# Mutating a nanobody against a Spy/CpxP family chaperone

The target is a Spy/CpxP family protein refolding chaperone from Phenylobacterium sp.

Target sequence: MTADLIRLHDDLRLSDGQEADWKAYTLAVAPSQDLLARHRATSELLPLVPTPRRIALIEATMAQDNLDFKRQSAAVNAFYGKLTPDQQKVFDRETLPPSDAGGDRR

Starting nanobody, numbered sequentially along the chain: QVQLVESGGGLVQAGGSLRLSCAASGSTGSIFIMGWYRQAPGKERELVAAIRVRFGSAYYADSVKGRFTISRDNAKNTVYLQMNSLKPEDTAVYYCAAISYELFGVYWGQGTQVTVSS

Folding the sequences together gives this model.
């Protein structure tokens, strides 16, 4: 786990009954083998094909990334629903995307 | 553009340990996954471990689970691969990789050799 995820776990102060929910959450938000294989395959094919095929590859990759996001978002919401109101405040504060200081999304 | 610089490879006895490092520089804001691949002579490059840049749960190939640990230092924009209980089968060139959603491409480092002798 990254330092961010370790800090979140520590700060949530989960009860013993919530630790299984934490494990399920961390597994659901891990990179999937399919996502990694898909991005590698697209990256290797893009220079070998003409522009209409590049567009189709990118669109297919984006469509599958969106399905992964929906699955992960469902896991986040399920875990969030198991938290107390105080724990939810911690989660909201510590998982906030970076501000506009860098201009980029993560 | 993103540059990835690996370090930490070398020669080690079976059962030993190594720690690989990969520093990312340049336009790193769109990187959302970093990871390690390896390529042994005569074999295809294979995924070893990967981690999300934010809230990094990790993926591990079955062949390295329990022996290798991927971690990330947000402050240094650096990913590590701690390799324990090394086996001769782990001998390969190890490549750092980063996935960006701006270009839908994978950035690769130059590779670092890991050699495990029996």

All structures and binding outcomes here are computed predictions, not measurements.

## Step 1: I33S and G56V

Following I33S and G56V, predicted binding is reduced. In the starting binder, I33 in CDR1 packs against the target's P31, L35 and L36, while G56 in CDR2 makes a backbone hydrogen bond to target T2. Serine offers less nonpolar surface, and valine restricts a flexible backbone. Either could matter, but the variant has no reliable placement to inspect.

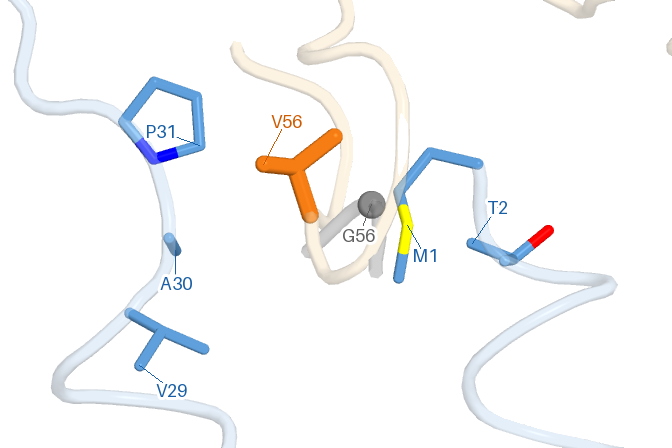
G56V near target T2, V29 and P31, with the old side chain gray, the new one orange and target residues blue. Throughout, dashed lines are the polar contacts of just the one model drawn; the text counts only contacts that most of the models share.

## Step 2: I33N and F55G

The takeaway for I33N with F55G is that modelled binding deteriorates. Asparagine brings a polar amide to the target's proline and leucines, and glycine removes the CDR2 ring that rests on target T95. The resulting pose is uncertain, but both changes plausibly cost packing.

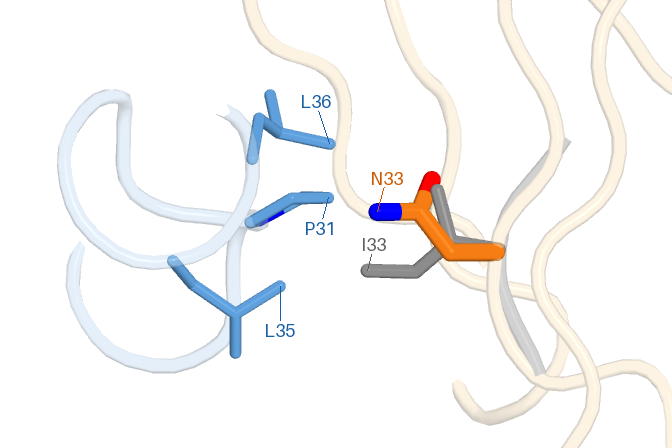
I33N, overlaid on the earlier pose, with target P31, L35 and L36.

## Step 3: I33D and Y59R

After I33D and Y59R, the binder is expected to lose affinity. Aspartate would put a charge on that same nonpolar patch. Y59 in CDR2 lies against target P31 and Q33 and hydrogen-bonds to the latter; arginine can donate hydrogen bonds but lacks the ring. No dependable complex emerges.

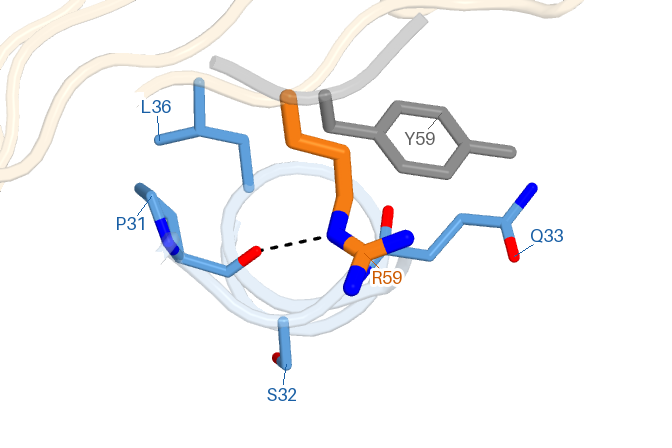
Y59R with target P31, S32, Q33 and L36.

## Step 4: G29N and R54M

Relative to the best design so far, G29N and R54M weaken the predicted interaction. The binder's G29, in CDR1, only grazes target D104. R54 in CDR2 packs against target R106 despite their like charges. Methionine should relieve that repulsion, so the old contacts don't explain the loss, and the new ones are undetermined.

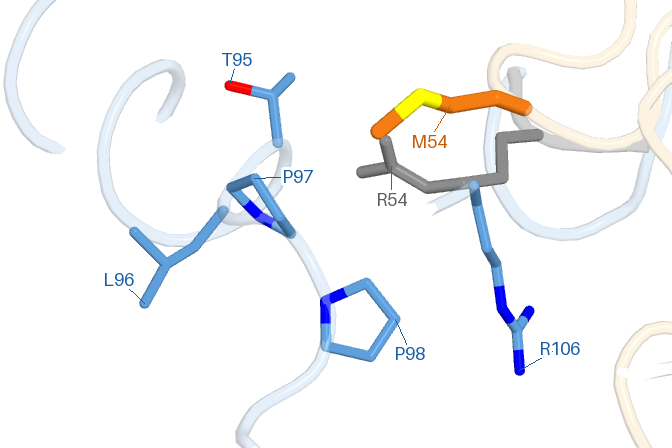
R54M, overlaid on the earlier pose, with target T95, P97, P98 and R106.

## Step 5: I33L and Y101D

With I33L and Y101D, computed binding falls. Leucine keeps position 33 hydrophobic but branches differently, which might spoil the fit to target P31, L35 and L36. Y101 in CDR3 has no consistent target contact here. The variant docks ambiguously, and either mutation could be responsible.

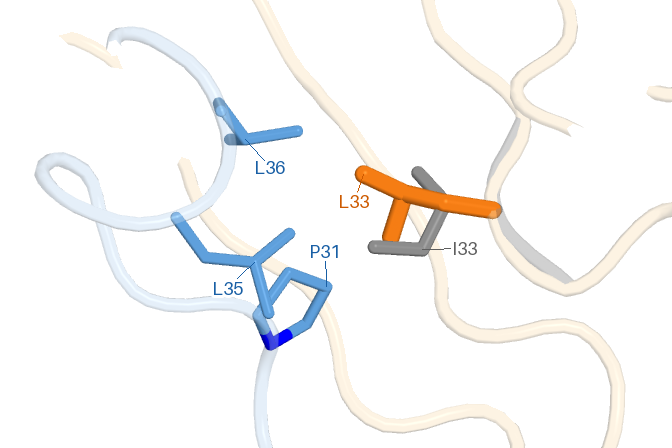
I33L, overlaid on the earlier pose, with target P31, L35 and L36.

## Step 6: A50Y and G56V

For A50Y with G56V, the prediction is poorer binding. A50 in CDR2 sits against target L36, where a tyrosine may be too bulky. G56V again alters the residue bonded to target T2. Without a trustworthy pose, crowding remains a guess.

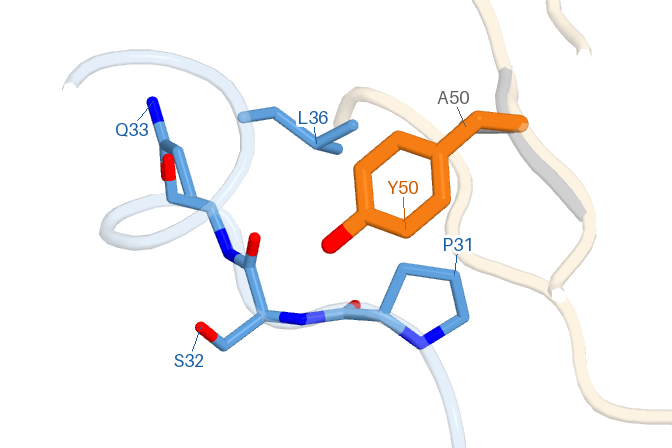
A50Y, overlaid on the earlier pose, with target P31, Q33 and L36.

## Step 7: S30A and F55I

S30A and F55I bring a predicted gain in affinity, and both are carried forward. Position 30 in CDR1 makes no lasting contact before or after. Position 55 trades target T95 for V29, a natural aliphatic partner for isoleucine. The binder's S57 switches its hydrogen bond from the backbone of target T26 to that of V29, while I33 loses target L36. CDR2 may be seated better, though a contribution from S30A can't be excluded.

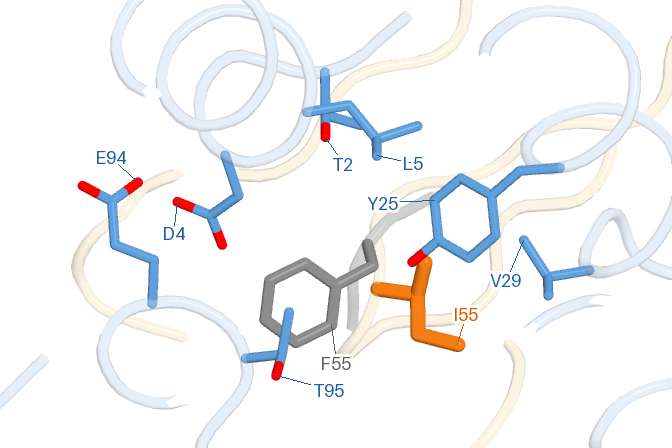
F55I with target L5, Y25, V29 and T95.

## Step 8: I55Y and G56Y

Against this new best design, I55Y and G56Y make the modelled interaction weaker. The binder's I55 packs on target V29, and G56 now just brushes target T2 and L5. Two adjacent rings add considerable bulk, which the loop may not accommodate in this background. Their contacts can't be read with confidence.

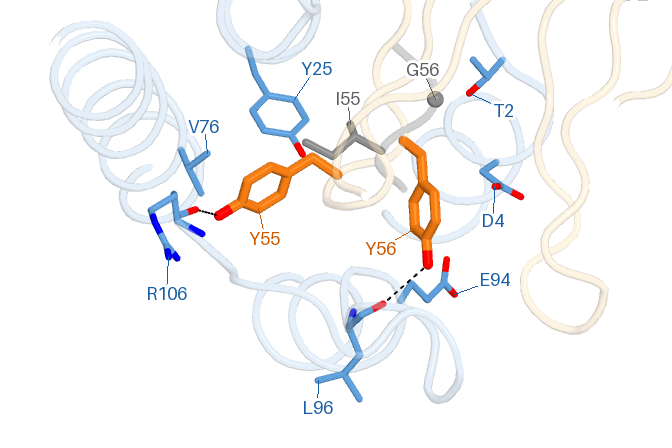
I55Y and G56Y with target T2, D4, Y25, V76 and E94.

## Step 9: R52V and F104S

Following R52V and F104S, predicted binding drops sharply. R52 in CDR2 hydrogen-bonds to the target's Q72 and V29 backbone and packs on its P31. F104 in CDR3 covers target H39, I58, T61 and M62. Valine can't make those hydrogen bonds and serine can't cover that surface, so two anchors probably go at once. No clear binding mode remains.

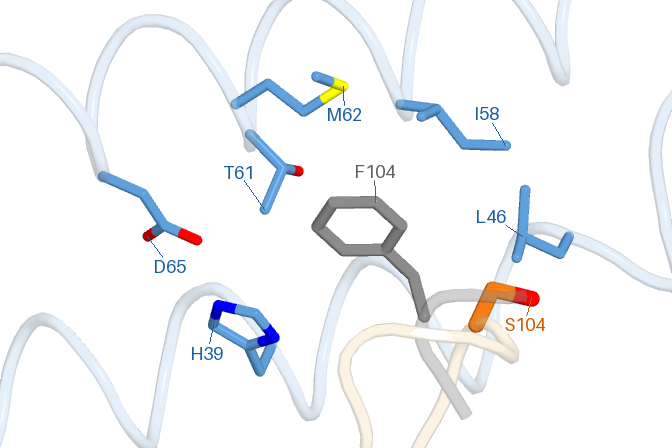
F104S, overlaid on the earlier pose, with target H39, I58, T61 and M62.

## Step 10: R54Y and Y59G

The takeaway for R54Y with Y59G is much worse computed binding. The binder's R54 now lies against target P98, which a tyrosine could in principle do too. Glycine at 59, however, gives up both the packing on target P31 and the hydrogen bond to Q33. That is an appealing explanation, but the pose is unresolved and the mutations aren't separated.

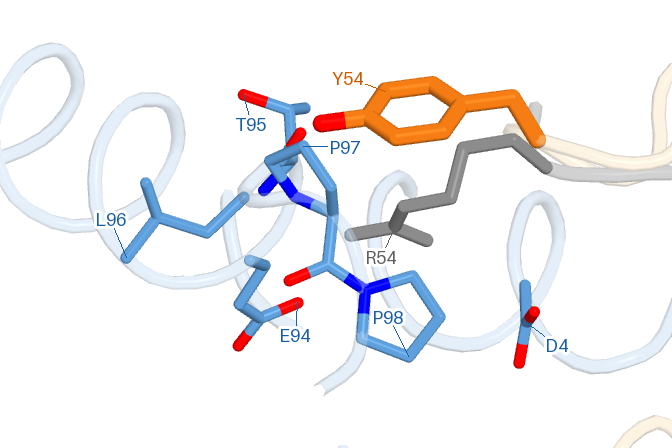
R54Y, overlaid on the earlier pose, with target T95, P97 and P98.

## Step 11: R54P and E102F

After R54P and E102F, the binder is expected to lose a great deal of affinity. Proline shortens the side chain that reaches target P98 and constrains the CDR2 backbone. E102 in CDR3 has no regular partner on the target, so phenylalanine breaks no evident contact. The model finds no convincing arrangement.

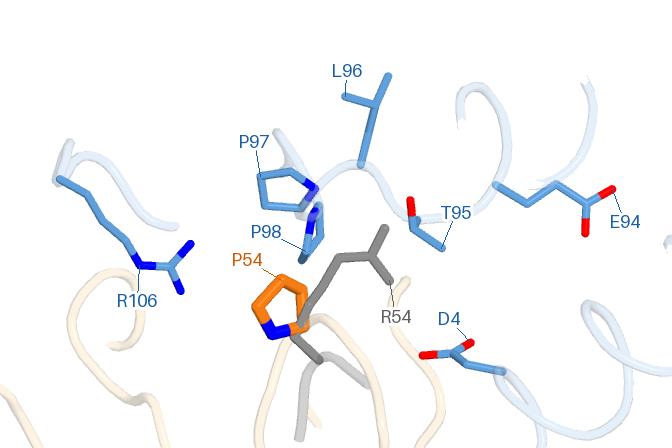
R54P with target E94, T95, P97, P98 and R106.

## Step 12: R54P and G105R

Relative to the best design so far, R54P and G105R make the predicted interaction far weaker. G105 in CDR3 skims target S43, and arginine may not fit there. The recurrence of R54P casts suspicion on the proline, though it is never tested alone and the placement is again doubtful.

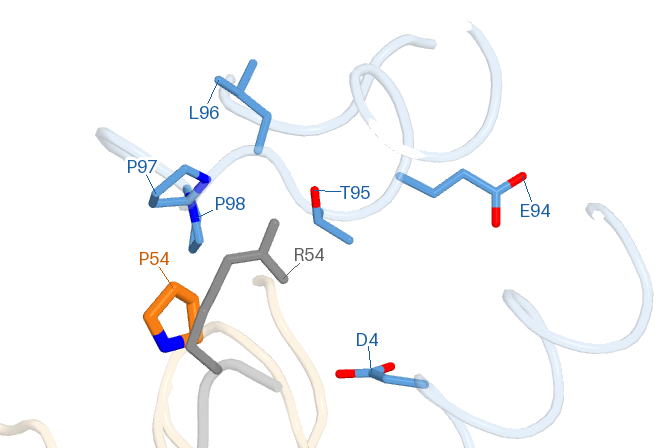
R54P with target E94, T95, P97 and P98.

## Step 13: G29R and Y59D

With G29R and Y59D, modelled binding is greatly reduced, and no firm pose is found. The binder's G29 makes no stable contact in the best design so far. Aspartate at 59 is short and charged, a poor substitute for a ring spanning target P31 and Q33. All three replacements of Y59 accompany losses, suggesting the tyrosine matters.

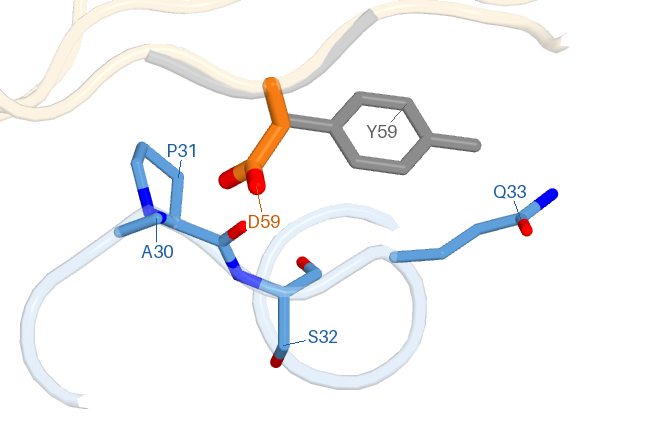
Y59D, overlaid on the earlier pose, with target A30, P31 and Q33.

## Step 14: R52V and L103R

For R52V with L103R, predicted binding deteriorates severely. Valine again removes the side chain that hydrogen-bonds to target V29 and Q72. L103 in CDR3 makes only glancing contact with target L46, an unpromising neighbor for a charge. The new geometry is uncertain, but a second large loss involving R52V points toward R52 as an anchor.

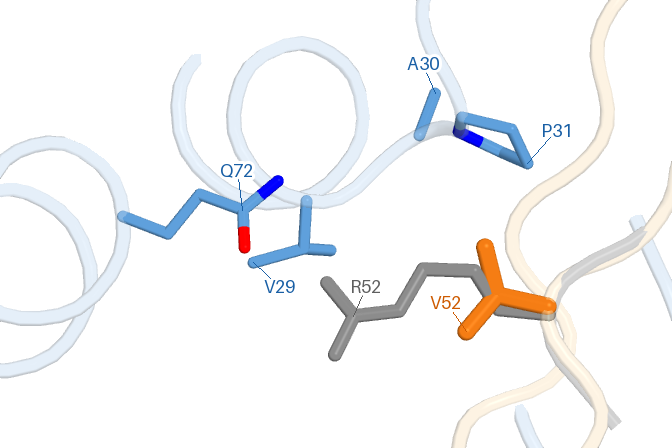
R52V, overlaid on the earlier pose, with target V29, P31 and Q72.

## Step 15: I55Y and G105P

I55Y and G105P give an expected gain in affinity, and both are kept. The binder's Y55 retains target V29 and extends to V76. P105 touches target S43 as lightly as glycine did, but may stiffen CDR3. Target L36 regains the binder's I33 and loses its I99. Since I55Y also figured in the loss at step 8, its value seems to depend on its partner mutation.

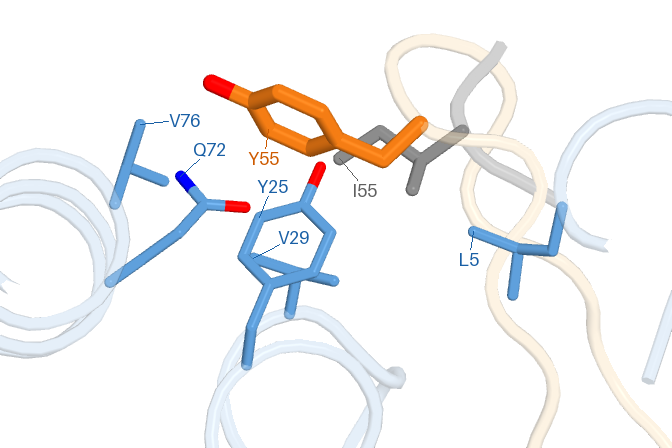
I55Y with target Y25, V29, Q72 and V76.

## Step 16: G56Y and L103G

Compared with the best design so far, G56Y and L103G make the predicted interaction much stronger, and both are carried forward. The binder's Y56 keeps the backbone hydrogen bond to target T2, packs on D4 and adds a hydrogen bond to the E94 backbone. G103 gives up leucine's packing on target I58.

The pose also shifts. The binder's F32 moves from target H39 to L35, A50 leaves target L36, and Y55 leaves target V29. R54 picks up target R106, while R52 approaches the like-charged target R71. The tyrosine pair from step 8 is now accommodated, perhaps because P105 and G103 let CDR3 settle differently.

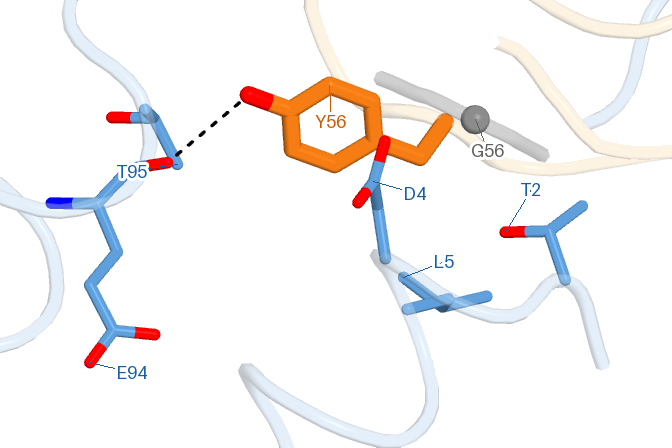
G56Y with target T2, D4, E94 and T95.

## Step 17: R54P and P105G

Following R54P and P105G, computed binding is much reduced. In the shifted pose, the binder's R54 hydrogen-bonds to the target's T95 backbone and packs on P97 and R106. Its P105 nestles among target H39, T42, S43, L46 and T61. The mutations probably undo both sets of contacts, and the variant can't be placed reliably.

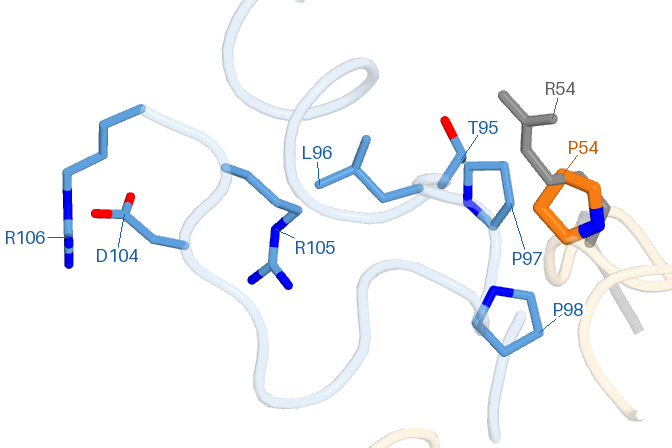
R54P with target T95, P97 and R106.

## What this target wants from a binder

The best design overall comes from step 16. It carries S30A, F55Y, G56Y, L103G and G105P, and is predicted to bind far better than the start, with a confidently modelled interface.

Final sequence: QVQLVESGGGLVQAGGSLRLSCAASGSTGAIFIMGWYRQAPGKERELVAAIRVRYYSAYYADSVKGRFTISRDNAKNTVYLQMNSLKPEDTAVYYCAAISYEGFPVYWGQGTQVTVSS

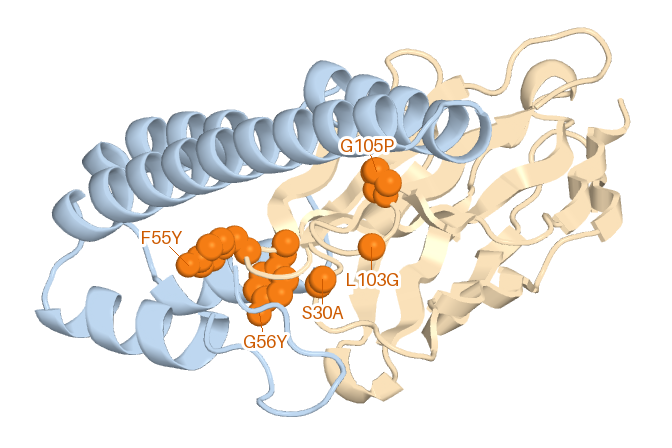
The final complex, with the target pale blue, the binder pale orange and side chains that differ from the start as orange spheres.

Because mutations come in pairs, preferences at single positions are inferences. The predictions favor a CDR2 rich in arginine and tyrosine. R52 hydrogen-bonds to target V29 and Q72 and forms a salt bridge with D68, while R54 reaches target T95, P97 and R106. Y55 covers target Q72, V76, F91 and T95; Y56 engages target T2, D4 and E94; and Y59 lies on target P31 and Q33.

The target's P31, L35 and L36 appear to want nonpolar partners, supplied by the binder's F32, I33, L47 and small A50. In CDR3, the predictions favor glycine at 103 alongside proline at 105, with I99, P105 and V106 lining the target helix from L36 to L46. The binder's Y101 and E102, initially idle, end up making a hydrogen bond and a salt bridge, respectively, to target R105.

The predictions argue against replacing I33, R52, R54 or Y59, particularly with proline at 54, and against valine at 56 or serine at 104. They favor the adjacent tyrosines at 55 and 56 only in combination with the CDR3 mutations.